Designing a minibinder against a bacterial DUF6572 protein

The target was a bacterial protein containing DUF6572, a domain of unknown function. Its binding site lay along the edge and face of a group of strands, bordered by loops and helical segments.

Target sequence: MSIDQSETVDIISQAPDGTVVLTISDHLEWDAENEHLLLLQEKLNSYFRFLESGEIYESYPCAKGANFLLSLVCQFRPTEVALGFLERVRSIAESAGCGFSWGPLNGAYIDDHN

Starting minibinder, 86 residues: SVVEEVVNVKDIELEANSPEGGIFSVKMKGLVFRKELSPEALEVVRKAIKGKKSVTVTFDKDKKQLRISDDDVNILINNVEYEPLN

Here is the predicted structure of the unmutated complex.
């Protein structure tokens, strides 16, 4: 389910407004070598392929005609480098008609209590 | 084949075993359906069923896909395993 498992989408949900949300769990610390960003890029590419191929309509038929949101839920606060990457992903996704957002679970990153 | 039931939310369990996640399970039609989920995915399910008495649960045995649905809920969980309830 997490970003180190690149082959399957484990959970799909629908927001009250009808938007289909694919939740991506990210449990990794942001490292100086950007290994986390590379894994995240691969996971995001697999989600985009899942959407572009039409595979989602076989698994989740009510997605026909819906808006999509990729929702990245991070345990650790993104660095400045990571934020730059995430902002670029959002721009690319939005130009293809898909929303992208990121943030902590329940309003707090694990490393915020200092 | 497809199994479907209106399930009391008390028969849906979200067991947070660790910071890395836990177990989603539901009992219906004499079966127990289980999936290990991240904390984030468990929270998606928890928020969706909060305040409800019951939801419709549908399972496709061929695809191993479980759906939780209600008027404002539509969740699909992939790679769900099942076994007899005993």
């Amino acid at each position: 389910m997490s970003i180190d498992q690149s082959e399957t989408v484990d959970i799909i949900s629908q927001a009250p407004d009808g938007t289909v949300v694919l939740t991506i769990s990210d449990h990794l610390e942001w490292d100086a070598e950007n290994e986390h960003l590379l894994l995240l890029q691969e996971k995001l590419n697999s989600y985009f392929r899942f959407l572009e191929s039409g595979e989602i309509y076989e698994s989740y038929p009510c997605a026909k005609g819906a808006n999509f949101l990729l929702s990245l839920v991070c345990q650790f606060r993104p660095t400045e480098v990571a934020l730059g990457f995430l902002e670029r992903v959002r721009s690319i996704a939005e130009s293809a008609g898909c929303g992208f957002s990121w943030g902590p679970l329940n309003g707090a990153y694990i490393d915020d209590h200092n | 084949s497809v199994v479907e039931e209106v399930v009391n939310v008390k028969d849906i369990e979200l067991e947070a075993n660790s910071p890395e996640g836990g177990i989603f399970s539901v009992k219906m039609k004499g079966l127990v359906f289980r999936k290990e989920l991240s904390p984030e995915a468990l929270e998606v399910v928890r928020k969706a069923i909060k305040g409800k008495k019951s939801v419709t649960v549908t399972f496709d045995k061929d695809k191993k896909q479980l759906r939780i649905s209600d008027d404002d809920v539509n969740i699909l969980i992939n790679n769900v395993e099942y076994e007899p309830l005993n």

All structures and binding outcomes here were predicted by computer, and none was measured.

At the start, strand 7 of the binder paired with the target strand running from D10 to Q14, while binder helix 1 lay across target I11, T23, S25, V73 and L105. Each round made substitutions in the best design so far, called the reference, and was judged against it.

In round 1, E20T was expected to enhance affinity. The glutamate in this binder loop had made no lasting contact, whereas the shorter, neutral threonine rested against target H27, which probably accounted for the gain. E20T was carried forward in the new reference.

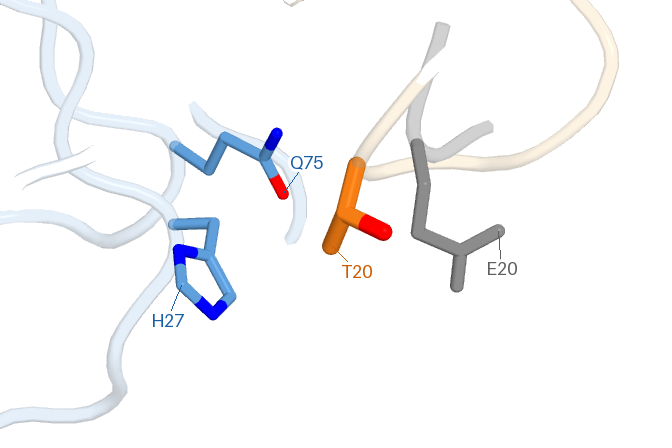
E20T near target H27 and Q75, with the old side chain gray, the new one orange and target residues blue. Each close-up shows one of several predicted models, with close polar atoms joined by dashes; some don't hold up in repeat predictions, and the text doesn't count them.

Round 2 tried K35R in strand 4, and predicted affinity fell. Lysine and arginine both formed a salt bridge with target D10, so the contacts did not explain the loss. Conserving a charge did not guarantee an equivalent result.

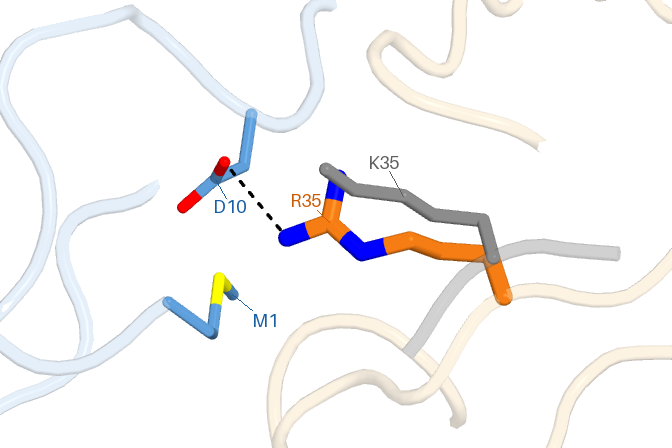
K35R beside target M1 and D10.

In round 3, V44Y in helix 1 was expected to reduce affinity greatly. Valine had nestled against target I11 and T23, and with tyrosine the binder could not be placed reliably. The aromatic ring was probably too large for that space.

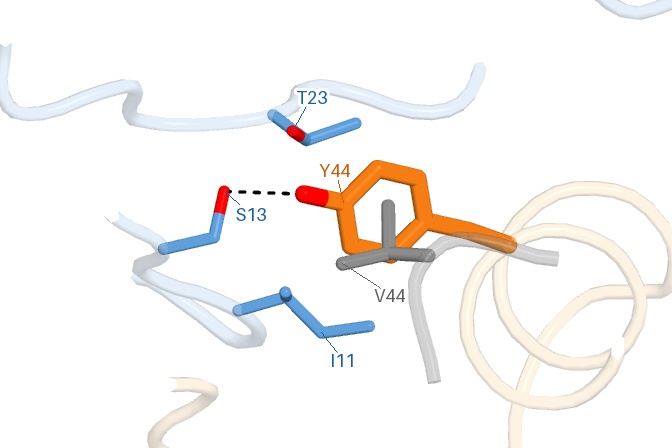
V44Y with target I11, S13 and T23.

Round 4 brought I77A in strand 7 and a drop in expected affinity. Isoleucine had pressed against target I11, which alanine only grazed. Binder L37 gained contact with I11 while binder A41 lost it, a rearrangement that apparently did not replace the missing hydrophobic bulk.

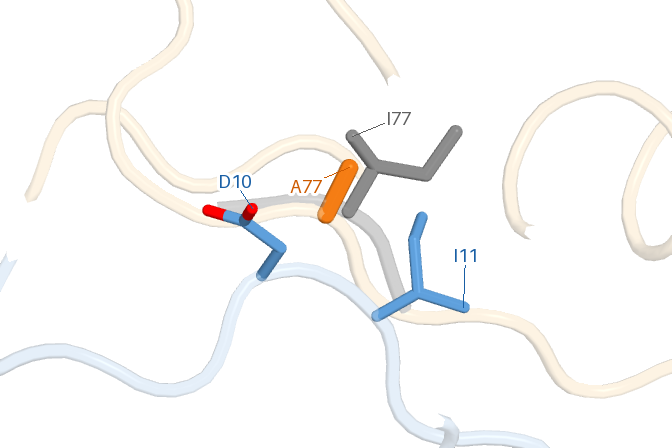
I77A next to target D10 and I11.

A41D in helix 1, tried in round 5, was expected to reduce affinity. Aspartate kept alanine's contact with target I11 and added a hydrogen bond to the backbone of target M1, but it also sat close to target D10. Repulsion between the negative charges likely outweighed the new bond.

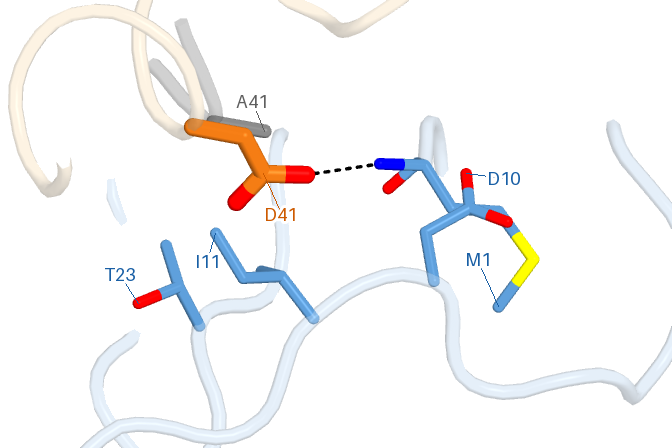
A41D among target M1, D10, I11 and T23.

In round 6, I75A in strand 7 lowered predicted affinity. Isoleucine had leaned on target I11, whereas alanine merely brushed target I12, S13 and Y60. As at binder position 77, a methyl group seemed too small to cover this hydrophobic patch.

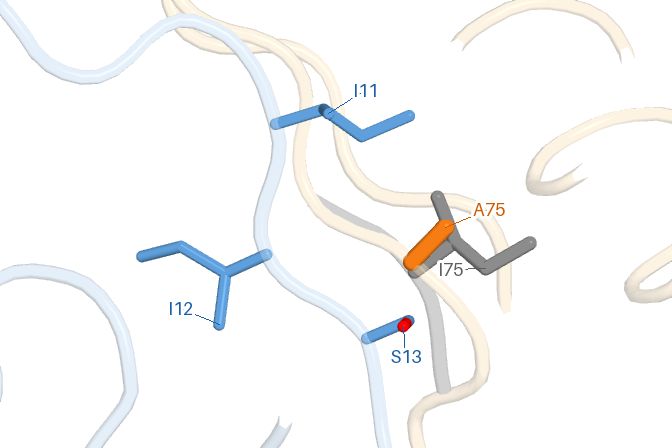
I75A with target I11, I12 and S13.

Round 7 combined I75N/L76P, which was expected to reduce affinity sharply. In the reference, binder I75 touched target I11, and binder L76 paired its backbone with target I12. The variant had no dependable bound structure. Proline lacks the amide hydrogen used in strand pairing, and asparagine is a polar replacement for a hydrophobic residue, so either or both could have been responsible.

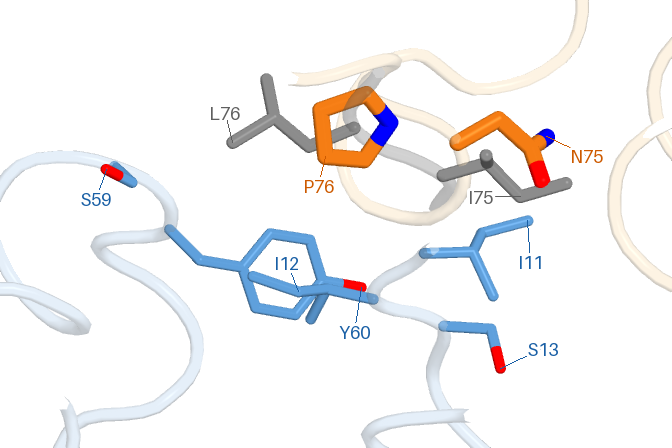
I75N/L76P near target I11, I12, S13, S59 and Y60.

With L76K in round 8, computed affinity declined. Lysine preserved the backbone pairing with target I12 and the contacts with target S59 and Y60, even adding a hydrogen bond to the S59 backbone. It lost leucine's packing against I12, however, suggesting that this nonpolar contact was worth more than the added bond.

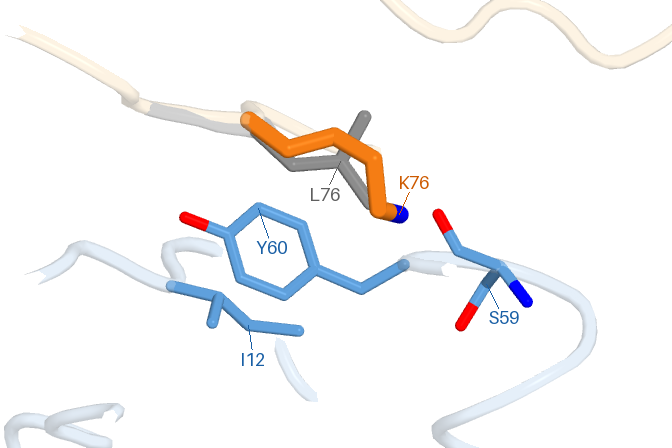
L76K beside target I12, S59 and Y60.

Round 9 placed L37G in the loop before helix 1, and a large reduction in affinity was expected. Leucine had only skimmed target D10, yet the glycine variant could not be positioned with confidence. Direct contacts did not explain this. Leucine may have supported the binder's own fold, which flexible glycine could have loosened.

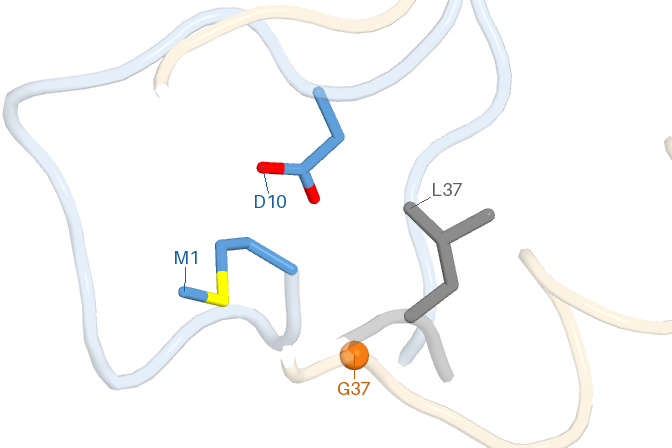
L37G near target M1 and D10.

In round 10, N74P in strand 7 cut predicted affinity severely. Asparagine had lain against target Y60 and hydrogen-bonded to it through the binder backbone, but no convincing complex emerged with proline. Its ring restricts the backbone and probably distorted this end of the pairing strand.

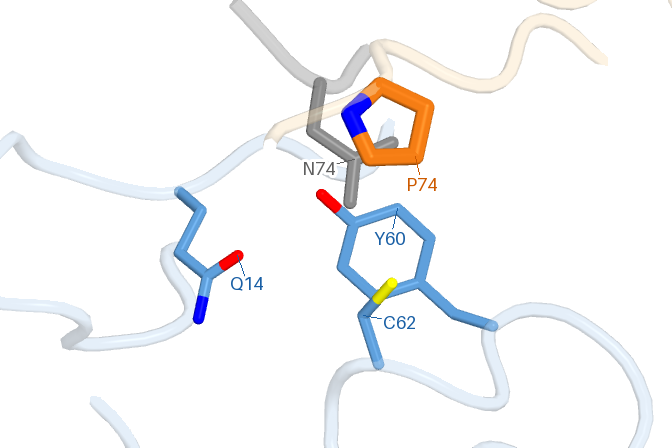
N74P with target Q14, Y60 and C62.

E40D in helix 1, the substitution of round 11, was expected to reduce affinity greatly. Glutamate had hydrogen-bonded to target S25 while lying against S25, V73 and L105. Aspartate kept the bond and the V73 contact and picked up target T23, but lost the packing on S25 and L105. Since the charge was unchanged, the shorter reach was the likely cause.

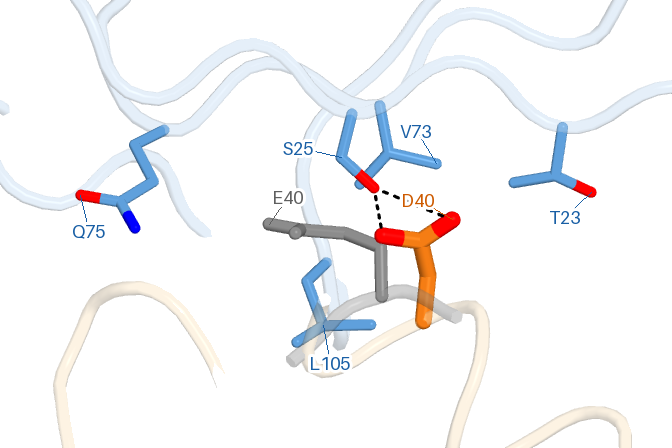
E40D among target T23, S25, V73, Q75 and L105.

Round 12 introduced N74H/N78S in strand 7, and expected affinity went down. Histidine retained the contacts with target Y60, added backbone pairing with target Q14 and touched target C62. Serine stayed paired with target D10 but lacked asparagine's hydrogen bond to the backbone of target V9. Elsewhere, binder T20 and E40 lost their packing against target H27 and S25, respectively. The decline could not be assigned to either substitution alone.

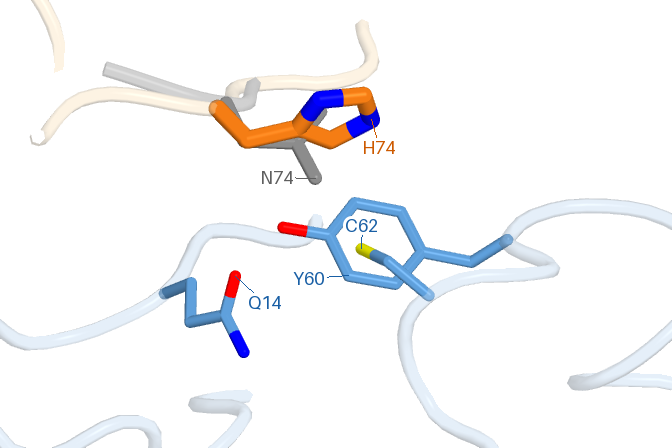
N74H beside target Q14, Y60 and C62.

In round 13, I75V was expected to leave affinity essentially unchanged, and the reference kept isoleucine. Valine still met target I11, as alanine had failed to do. A branched hydrophobic side chain therefore seemed sufficient here, even one carbon smaller.

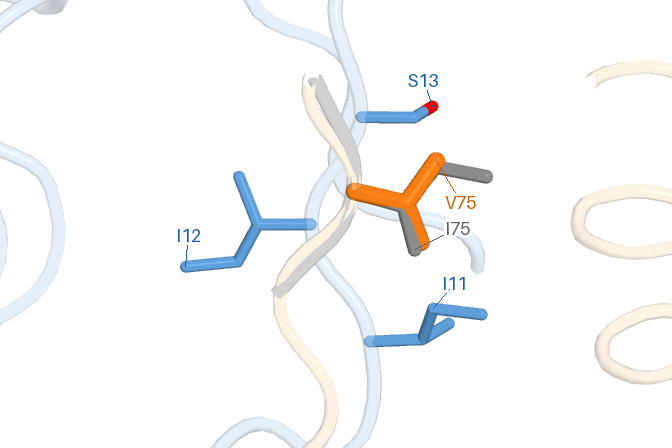
I75V with target I11, I12 and S13.

Round 14 tested E43G in helix 1, and predicted affinity dropped steeply. Glutamate had rested on target L105, while the placement of the glycine variant was uncertain. Glycine removes the side chain and also tends to destabilize helices, and both effects may have contributed.

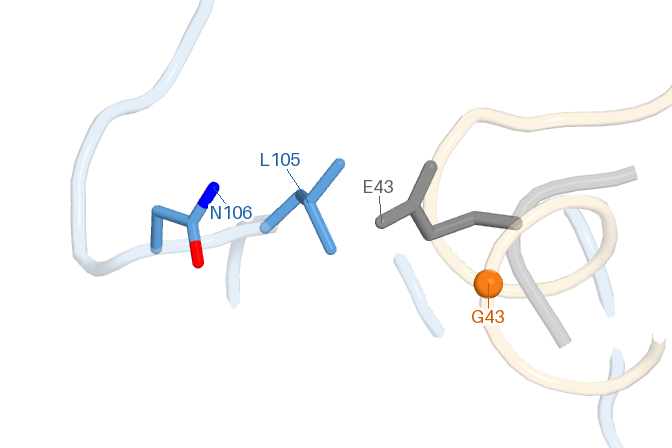
E43G near target L105 and N106.

N74E in round 15 was expected to reduce affinity. Like histidine, glutamate kept asparagine's contacts with target Y60, paired its backbone with target Q14 and reached target C62. These contacts offered no clear reason for the loss, and showed that added contacts need not improve a design.

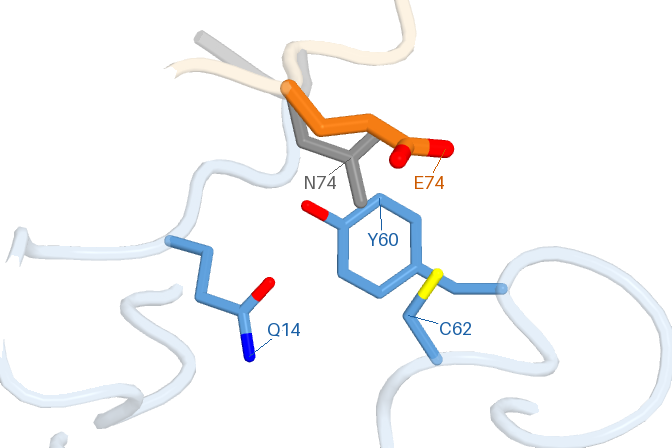
N74E next to target Q14, Y60 and C62.

For E40K in round 16, a large loss of affinity was predicted. Glutamate had fitted against target S25, V73 and L105, but lysine yielded no trustworthy binding arrangement. Its charged amine cannot accept a hydrogen bond as a carboxylate can. Together with E40D, this suggested that the position needed both glutamate's length and its chemistry.

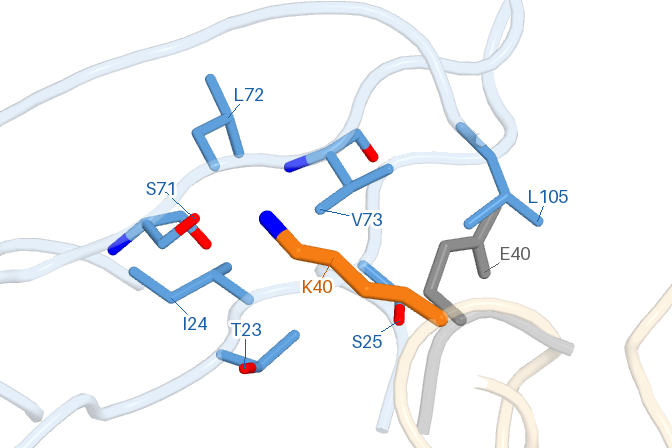
E40K laid onto the earlier design's pose, near target T23, S25, V73 and L105.

Round 17 combined P19R/A41N, which was expected to enhance affinity greatly. In the binder loop, proline had offered only a backbone hydrogen bond to target Q75. Arginine kept it, bonded further to Q75 and to the backbone of target H27, and lay along target Q75, F76 and I110. In helix 1, asparagine touched target I11 as alanine had. Arginine's long chain and hydrogen-donating tip plausibly suited this mixed polar and nonpolar surface, but neither substitution was tried alone, so the gain belonged to the pair. Both joined E20T in the reference.

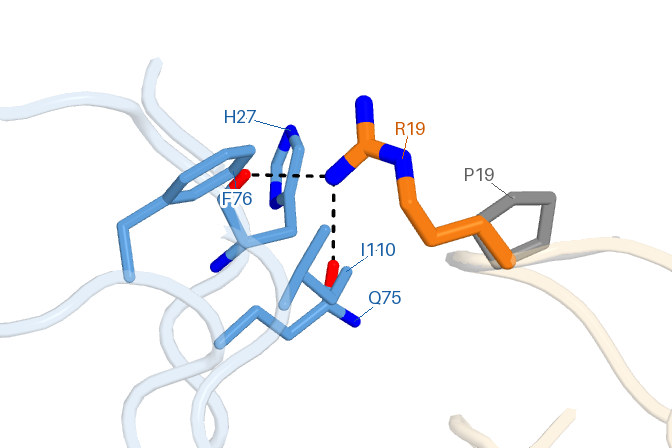
P19R among target H27, Q75, F76 and I110.

In round 18, N41H raised predicted affinity. Asparagine had contacted only target I11, whereas histidine also reached target T23 and S25 and hydrogen-bonded to the T23 backbone. Its ring seemed to fill the space more fully without the negative charge that aspartate had brought near target D10. N41H was carried forward.

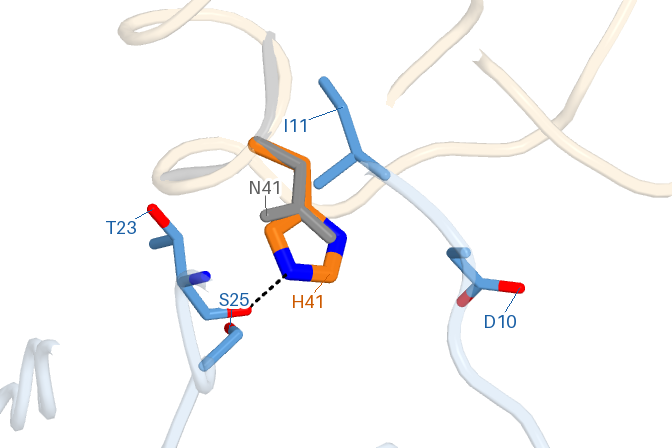
N41H with target D10, I11, T23 and S25.

Round 19 tried Q65N in strand 6, with no appreciable change in expected affinity. Both amides made only glancing contact with target S59, so their length probably mattered little. The reference kept glutamine.

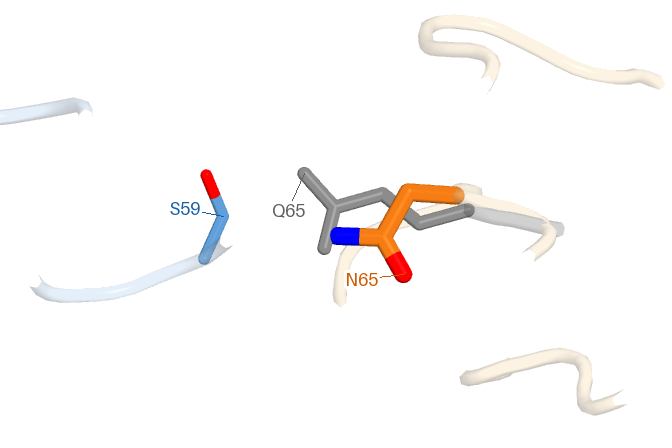
Q65N beside target S59.

The best design overall was the reference from round 18, carrying P19R/E20T/A41H relative to the start. Its interface was predicted with confidence, and its expected affinity was far higher than that of the starting design.

Final sequence: SVVEEVVNVKDIELEANSRTGGIFSVKMKGLVFRKELSPEHLEVVRKAIKGKKSVTVTFDKDKKQLRISDDDVNILINNVEYEPLN

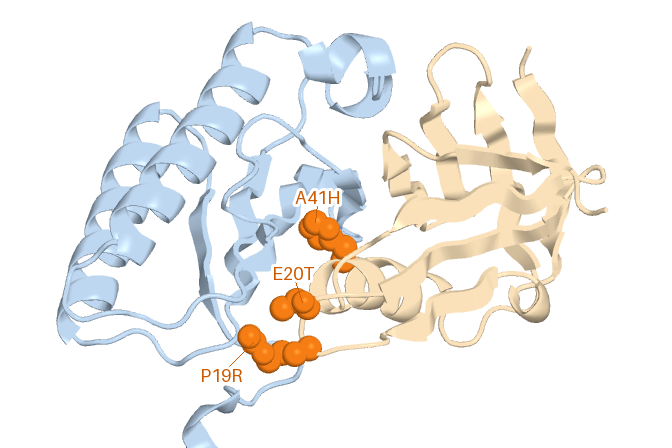
The final complex, with the target pale blue, the binder pale orange and the side chains that differ from the start as orange spheres.

The predictions favored a binder that paired an unbroken strand with target D10 to Q14 and surrounded target I11 with fitted hydrophobic side chains. On the binder, that meant isoleucine or valine at 75, isoleucine at 77 and a compact valine at 44, with leucine at 76 against target I12, asparagine at 74 against target Y60 and lysine at 35 opposite target D10.

In helix 1, they favored glutamate at 40 and 43, reaching target L105, and histidine at 41, spanning target I11, T23 and S25. In the binder loop, they favored threonine at 20 against target H27 and, on the evidence of a paired substitution, arginine at 19 against target Q75, F76 and I110. They disfavored proline in the pairing strand, alanine at 75 or 77, glycine at 37 or 43, a bulky ring at 44, a negative charge at 41, and a shorter or positively charged side chain at 40.